Designing a minibinder for a MalT-like TPR domain

The surface covered by the binder was a stretch of helices and connecting loops, mostly near the C-terminus of the target, a MalT-like TPR region domain-containing protein from Candidatus Giovannonibacteria. The binder, a helical protein of 88 residues, lay against it with its first and third helices. All structures here were modelled, and all outcomes were predicted from them rather than measured.

Target sequence: MCSGELLIHMRIRYAEGNYAEAYSAANLVIIRGNITSYGNALALAYKAEAYLALNLNESLWLFIFKWYEQAFQFAQLTIGPECRIRVLRSHARSLIKMRRPGALAAMREADKLVRENNLNELEYWF

Starting binder: MSFDHDEFSSSSSEKREEVFSFLYKLEKTLEEMQNGDDNKDLRQKFEALLKIVKKLLKRAKKSGGNPYRINFLEDLKEQIEELIEKLK

Computed backbone of the complex, before any changes:
């Protein structure tokens, strides 16, 4: 399965609640490294969300923060704000699940980017 | 006769502000819990937040069901229910 097909598979598995399969697909995207900065950022964000859905133990959440840091680094290399918007919203969802502050700020930043760039077709939350 | 107005913008804006208000209240209530506020007060605030999540979940299901949003809201609902139970 090529990296583009893995991204689609990852998103479908996550939408179905098949978090283990989404996590595995995201890892394969990242390991192969033959995908765009946009793709890498999304794979890291979904990996973090899938990992969090599978692991409720707070001691295991250190990796989630690292994966979002990396996702934002890839997002800043992309053209336009769409990747950053998607990573911000993913980050907000994870912060809420981890019961950590910052979700409102992340969602407001994403909303600001949507409004400044007339990207109203993108989802505003979650 | 001509028709050149966008009829959808205010509903989107209202839904967006509802989400931001919810997130503000959630983050404030979680902060209060960490600060050791009274369990009865916290429970009442989480019960109000639960009502909002149930509304958002019902809306998400009616609109043709984005599975990402539905799964997230179901999980959030369960987490708030657990917090309310712990505060009894």
């Amino acid at each position: 399965m090529c990296s583009g097909e893995l991204l689609i598979h990852m998103r479908i598995r996550y939408a179905e609640g098949n978090y283990a399969e989404a996590y595995s697909a995201a890892n394969l995207v990242i390991i192969r490294g033959n995908i765009t900065s946009y793709g890498n950022a999304l794979a890291l964000a979904y990996k973090a969300e899938a990992y969090l859905a599978l692991n409720l133990n707070e001691s295991l959440w250190l990796f989630i923060f690292k994966w979002y840091e990396q996702a934002f680094q890839f997002a800043q290399l992309t053209i336009g704000p769409e990747c950053r918007i998607r990573v911000l919203r993913s980050h907000a969802r994870s912060l809420i699940k981890m019961r950590r502050p910052g979700a409102l700020a992340a969602m407001r930043e994403a909303d600001k980017l949507v409004r400044e760039n007339n990207l109203n077709e993108l989802e505003y939350w979650f | 006769m001509s028709f050149d107005h966008d009829e959808f913008s205010s509903s989107s804006s209202e839904k967006r502000e509802e989400v931001f208000s919810f997130l503000y209240k959630l983050e404030k209530t979680l902060e209060e819990m960490q600060n050791g506020d009274d369990n009865k007060d916290l429970r009442q605030k989480f019960e109000a937040l639960l009502k909002i999540v149930k509304k958002l979940l019902k809306r998400a299901k009616k609109s043709g069901g984005n599975p990402y949003r539905i799964n997230f809201l179901e999980d959030l609902k369960e987490q708030i229910e657990e917090l309310i139970e712990k505060l009894k």

Every substitution below was made in the binder, and the residues it touched belong to the target.

The first design was R16I+L83S. R16 had formed a salt bridge with D111 and lain against Y124, close to the like-charged R115, while L83 had rested on R99. The model said the pair greatly weakened the interface, and it could not place the binder reliably. Isoleucine cannot pair with a charge and serine offers little packing surface, so either loss may have mattered.

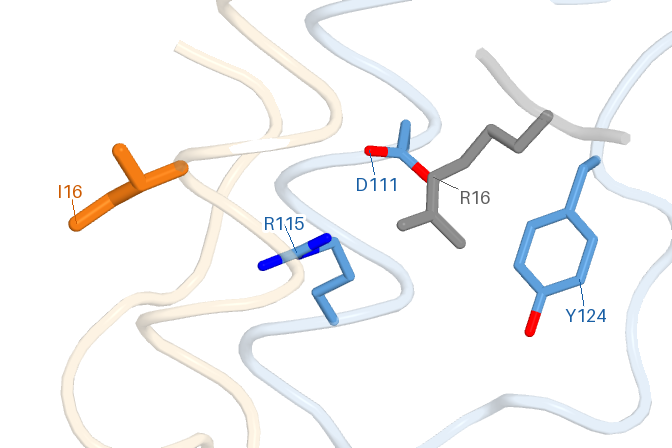
R16I overlaid on the earlier pose near D111, R115 and Y124, with the old side chain gray, the new one orange and target residues blue. Here and below, any dashes link polar atoms that lie close in one sampled model; some don't hold up in repeat predictions, and the text doesn't count them.

F20Y+E27Y+L76Y also began from the starting binder. F20 had sat among L104, M107, R108 and D111, E27 had hydrogen-bonded to the backbone of A103 and L104, and L76 had touched I96. The prediction was a probable large impairment. No dependable complex emerged, perhaps because three tyrosines crowded sites that had held smaller side chains.

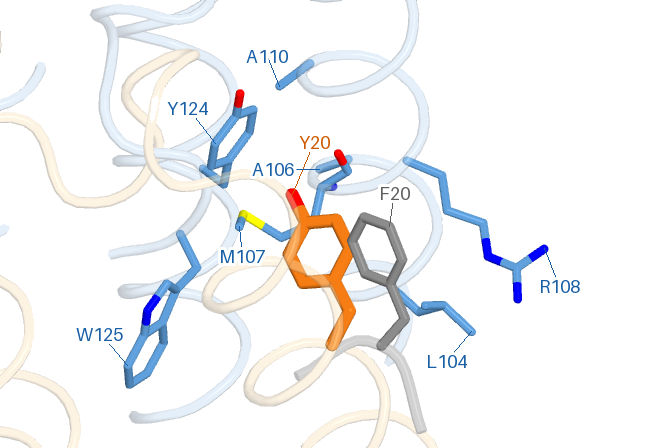
F20Y overlaid on the earlier pose near L104, M107 and R108.

In F72W+L73I, the original F72 had contacted R93, I96, K97 and F126, whereas L73 had no lasting contact. After these substitutions, the binder was predicted to bind much more loosely. Its position was uncertain; the larger ring may have fitted poorly, or isoleucine may have disturbed the helix.

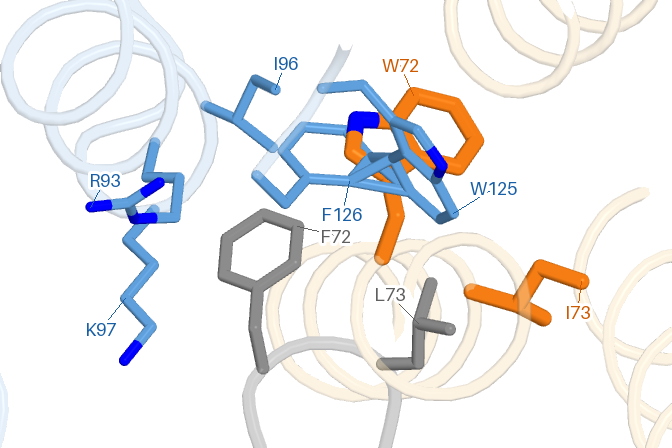
F72W+L73I overlaid on the earlier pose near R93, I96, K97 and F126.

Next came V19A+Q34L+P67N. V19 had touched F126, P67 had touched A15, and Q34 had no steady partner. These changes made for a far worse predicted binder, with no reliable placement. Alanine offers F126 less surface, and losing proline may have altered the start of the third helix.

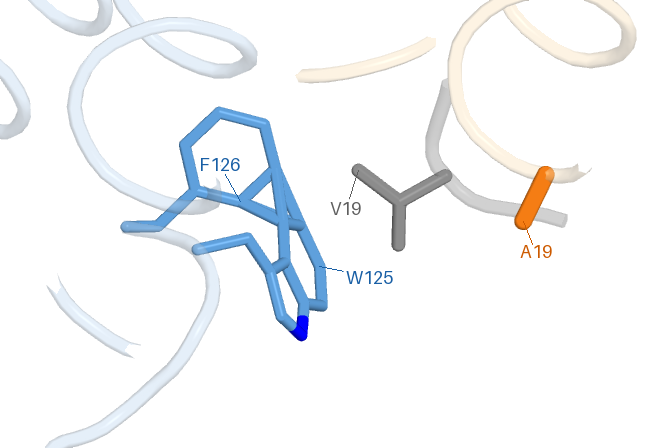
V19A overlaid on the earlier pose near W125 and F126.

L26Y+Q79W replaced a leucine that had grazed I96 and a glutamine that had hydrogen-bonded to R99. So edited, the binder was expected to bind about as strongly. Y26 lay against I96 and hydrogen-bonded to its backbone, and W79 rested on R99, but L83 lost hold of that arginine. Gains and losses may have cancelled, and the starting binder remained the best design so far.

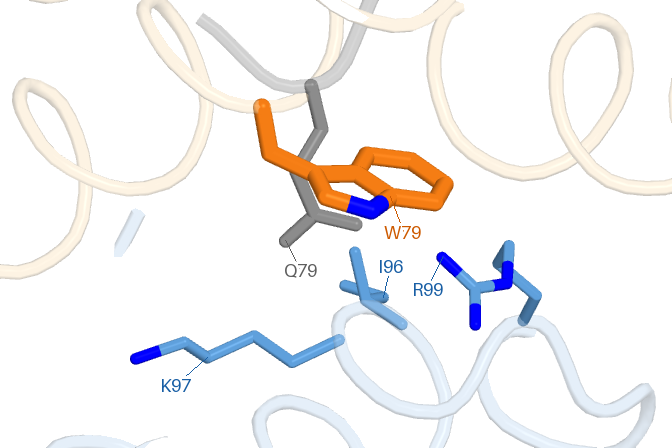
Q79W beside I96, K97 and R99.

In L56K+L76I, L56 of the second helix had made no steady contact, and L76 had leaned on I96. The model indicated a much weaker interface. K56 reached F126 and I76 still met I96, but F72 lost its contact with I96. Branching close to the backbone may have upset packing there, or lysine may have unsettled the binder's fold.

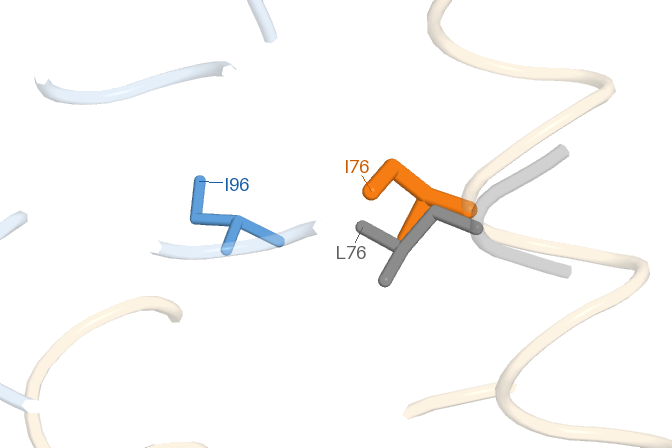
L76I beside I96.

Y24M+Y68Q removed two aromatic rings. Y24 had touched L104, and Y68 had lain against R11, Y14, A15 and Y46, with a hydrogen bond to the R11 backbone. The computed result was a probable severe impairment. The model found no convincing arrangement, possibly because flexible side chains replaced broad, rigid surfaces.

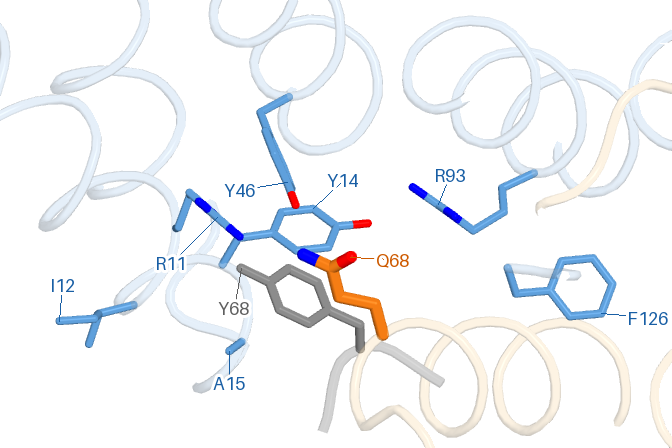
Y68Q overlaid on the earlier pose near R11, Y14, A15 and Y46.

L26F+E27D altered two neighbours: L26, which had only brushed I96, and E27, which had bonded to the backbone of A103 and L104. After this pair, the binder was predicted to bind more tightly. F26 still only brushed I96, while D27 touched P101 and hydrogen-bonded to the backbone of G102 and L104. The binder shifted, bringing F20 onto F126 and L30 onto R100 and P101, at the cost of contacts with R11 and A15 and that between L23 and I96.

A carboxylate suits the exposed backbone NH groups at the start of a helix, and the shorter aspartate may have seated the binder better there, although F26 could also have contributed. This became the best design so far.

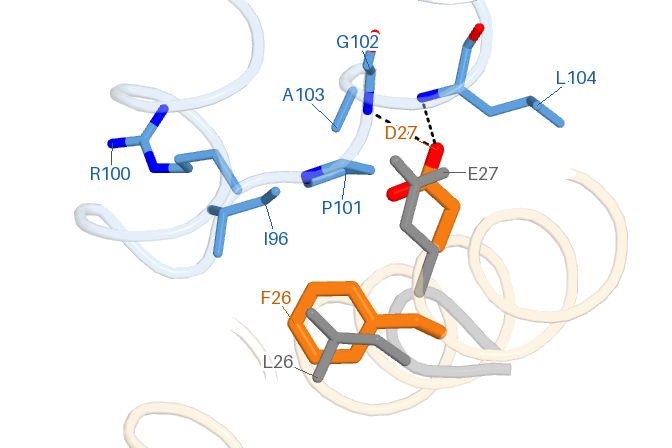
L26F+E27D beside I96 and the stretch from R100 to L104.

S13E+Q79A+K86E was built on it. S13 had hydrogen-bonded to R115, and Q79 had touched I96 and K97 while hydrogen-bonding to R99. K86 had paired with the target's E58 but sat near the positive R99. Against the target, the three made for a better predicted binder. E13 formed a salt bridge with R115 and E86 with R99, while A79 touched only I96. L23 also gained A103, and D75 paired with R93. Matching arginines with acids plausibly helped, especially where attraction replaced repulsion, though no substitution was tested alone. All three were carried forward in the new best design so far.

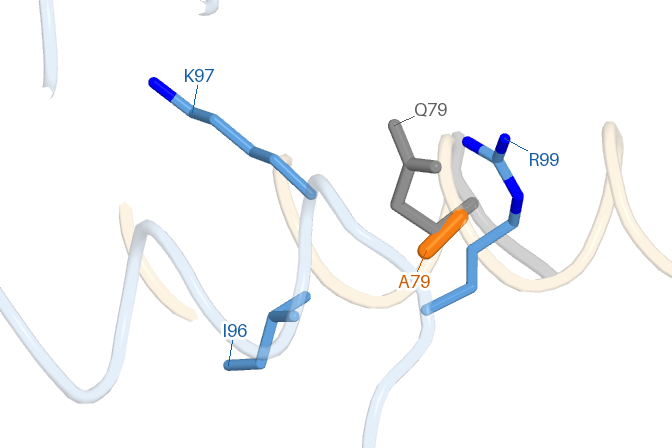
Q79A beside I96, K97 and R99.

F26G+F72L shrank two phenylalanines. F26 had skimmed I96, and F72 now nestled among R93, I96, M107 and F126. With these changes, the binder was predicted to bind far less strongly, and it could not be positioned with confidence. Leucine may have filled the site less well than a flat ring, and glycine tends to destabilize helices.

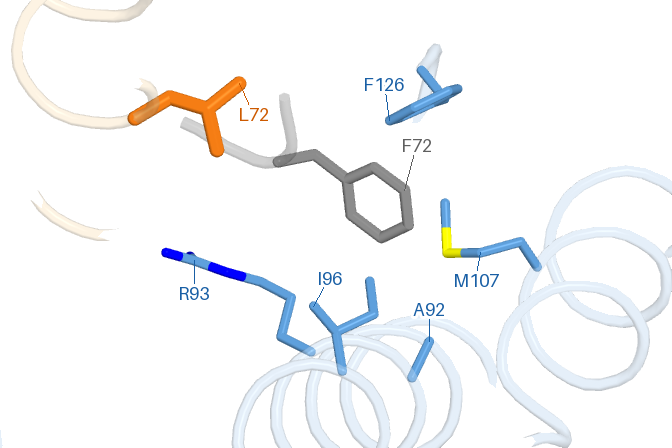
F72L overlaid on the earlier pose near R93, I96, M107 and F126.

N71E+A79Q changed an asparagine that had scarcely reached R93 and the alanine resting on I96. The model said this weakened the interface. E71 formed a salt bridge with R93, and Q79 recovered its contacts with K97 and R99, yet L23 lost A103 and Q34 lost P101. Gains on the third helix may have come at the expense of the first, so an added salt bridge was no guarantee.

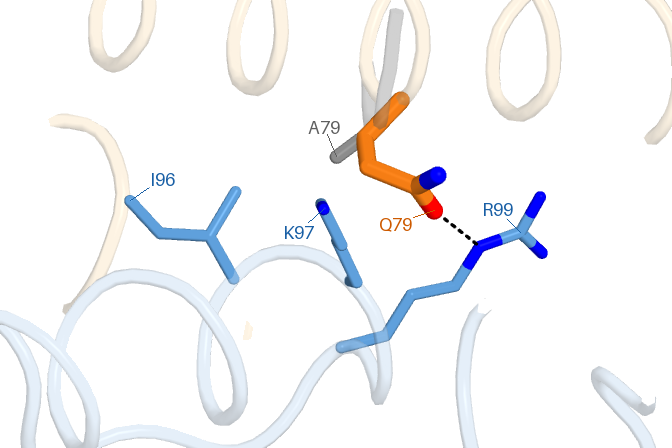
A79Q beside I96, K97 and R99.

V19I+L76V+L83Y changed residues that had touched F126, I96 and R99, respectively. As modelled, it was a probable large impairment. Each replacement kept its partner, but L23 lost A103, A79 lost I96, and the bridge from D75 to R93 disappeared. The altered shapes perhaps disturbed the fit of nearby residues.

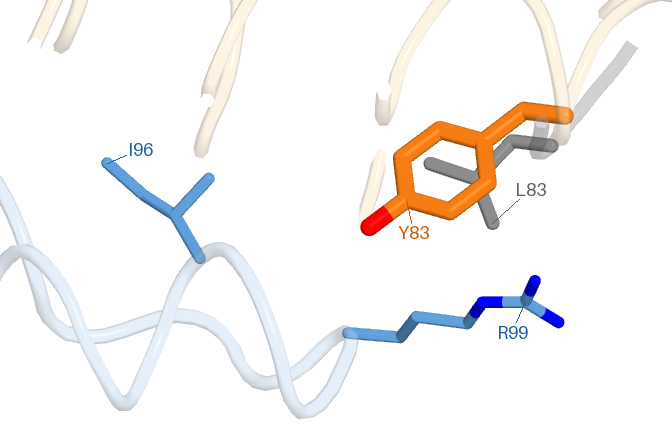
L83Y beside I96 and R99.

In L30Y+N71S+L76V, L30 had lain along R99, R100 and P101, N71 had grazed R93, and L76 had met I96. Afterwards the binder was expected to bind far more loosely, with no trustworthy placement. Tyrosine may have been too large for the loop, and valine again shortened position 76.

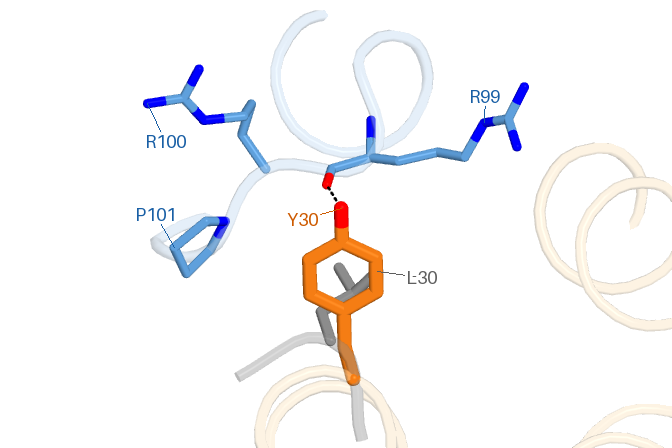
L30Y overlaid on the earlier pose near R99, R100 and P101.

The next design was E13A+K15Q+L83K. E13 had paired with R115, K15 had no regular partner, and L83 had rested on R99. These made for a much worse binder in the prediction. Neither A13 nor Q15 held a contact, and K83 lay against R99. R16 gained a salt bridge with E123, but R16 and N66 lost W125, and D75 lost R93. Removing an attraction at one arginine and placing a positive charge beside another were plausible causes.

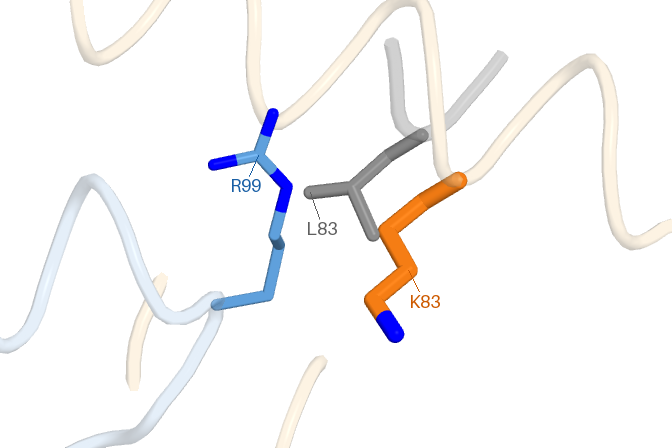
L83K beside R99.

L23R+E82Y+L83Y replaced L23, which had touched A103 and L104, along with E82 and L83, which had met R99 through a salt bridge and packing, respectively. So changed, the binder was expected to bind much less strongly. Its placement was unreliable. Arginine probably suited the nonpolar patch poorly, and tyrosine could not replace the charge of E82.

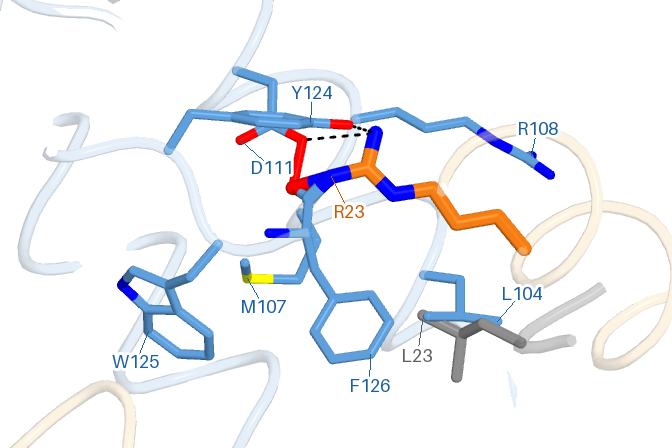
L23R overlaid on the earlier pose near L104, M107 and F126.

In F20I+L30N+Q34E, F20 had spanned L104, M107, R108, D111 and F126, L30 had covered R99 through P101, and Q34 had touched P101. The model pointed to a greatly weakened interface and settled on no credible complex. Losing the ring and making position 30 polar may have stripped hydrophobic packing from two sites at once.

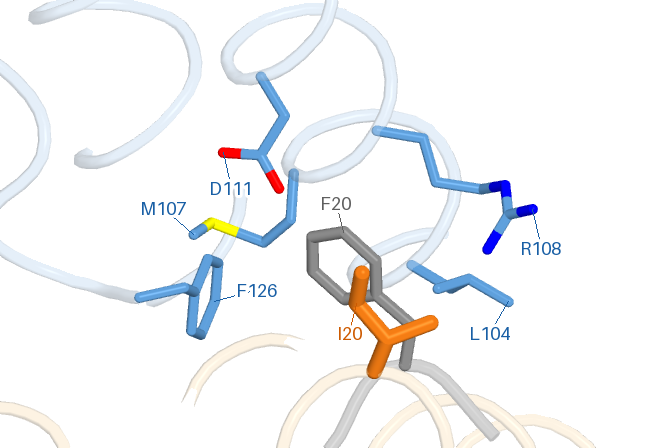
F20I overlaid on the earlier pose near L104, M107, R108, D111 and F126.

F72W+A79G changed the ring lying among R93, I96, M107 and F126, and the alanine against I96. The predicted outcome was a probable major impairment. The binder shifted: W72 kept three partners but missed M107, and G79 only grazed R99. L23 gained I96 and M107, but F20 lost F126 and E17 lost its salt bridge with R108. The bulkier ring may have displaced the binder, while glycine gave up packing and perhaps helix stability.

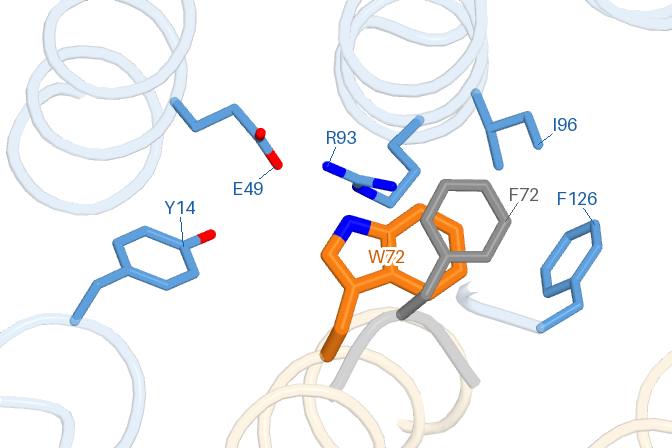
F72W near R93, I96 and F126, with the old binder overlaid on the new pose.

The best design overall carried S13E+L26F+E27D+Q79A+K86E. It was predicted to bind far better than the starting binder, and its interface was modelled with confidence.

Final binder: MSFDHDEFSSSSEEKREEVFSFLYKFDKTLEEMQNGDDNKDLRQKFEALLKIVKKLLKRAKKSGGNPYRINFLEDLKEAIEELIEELK

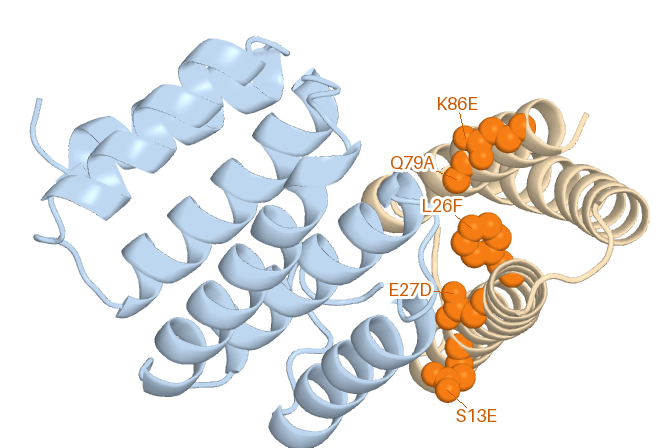
The whole final complex, with the target pale blue, the binder pale orange and the side chains that differ from the start as orange spheres.

For this target, the predictions favored a hydrophobic centre ringed by acids. The binder's F20 and F72 covered the patch formed by the target's I96, L104, M107 and F126, supported by V19, L23, Y24, L76 and a small alanine at 79. At the target's R99 to G102 loop, they favored leucines at 30 and 83 and a short acid at 27 to meet the backbone. Around the edge, the binder's E13, E17, D75, E82 and E86 paired with R115, R108, R93 and R99, while its R16 answered the target's D111.

The predictions argued against resizing either central phenylalanine, replacing L76, putting glycine in the helices, adding charge to the nonpolar patch, or placing lysine beside R99. Since every design combined substitutions, these preferences remain inferences about each position.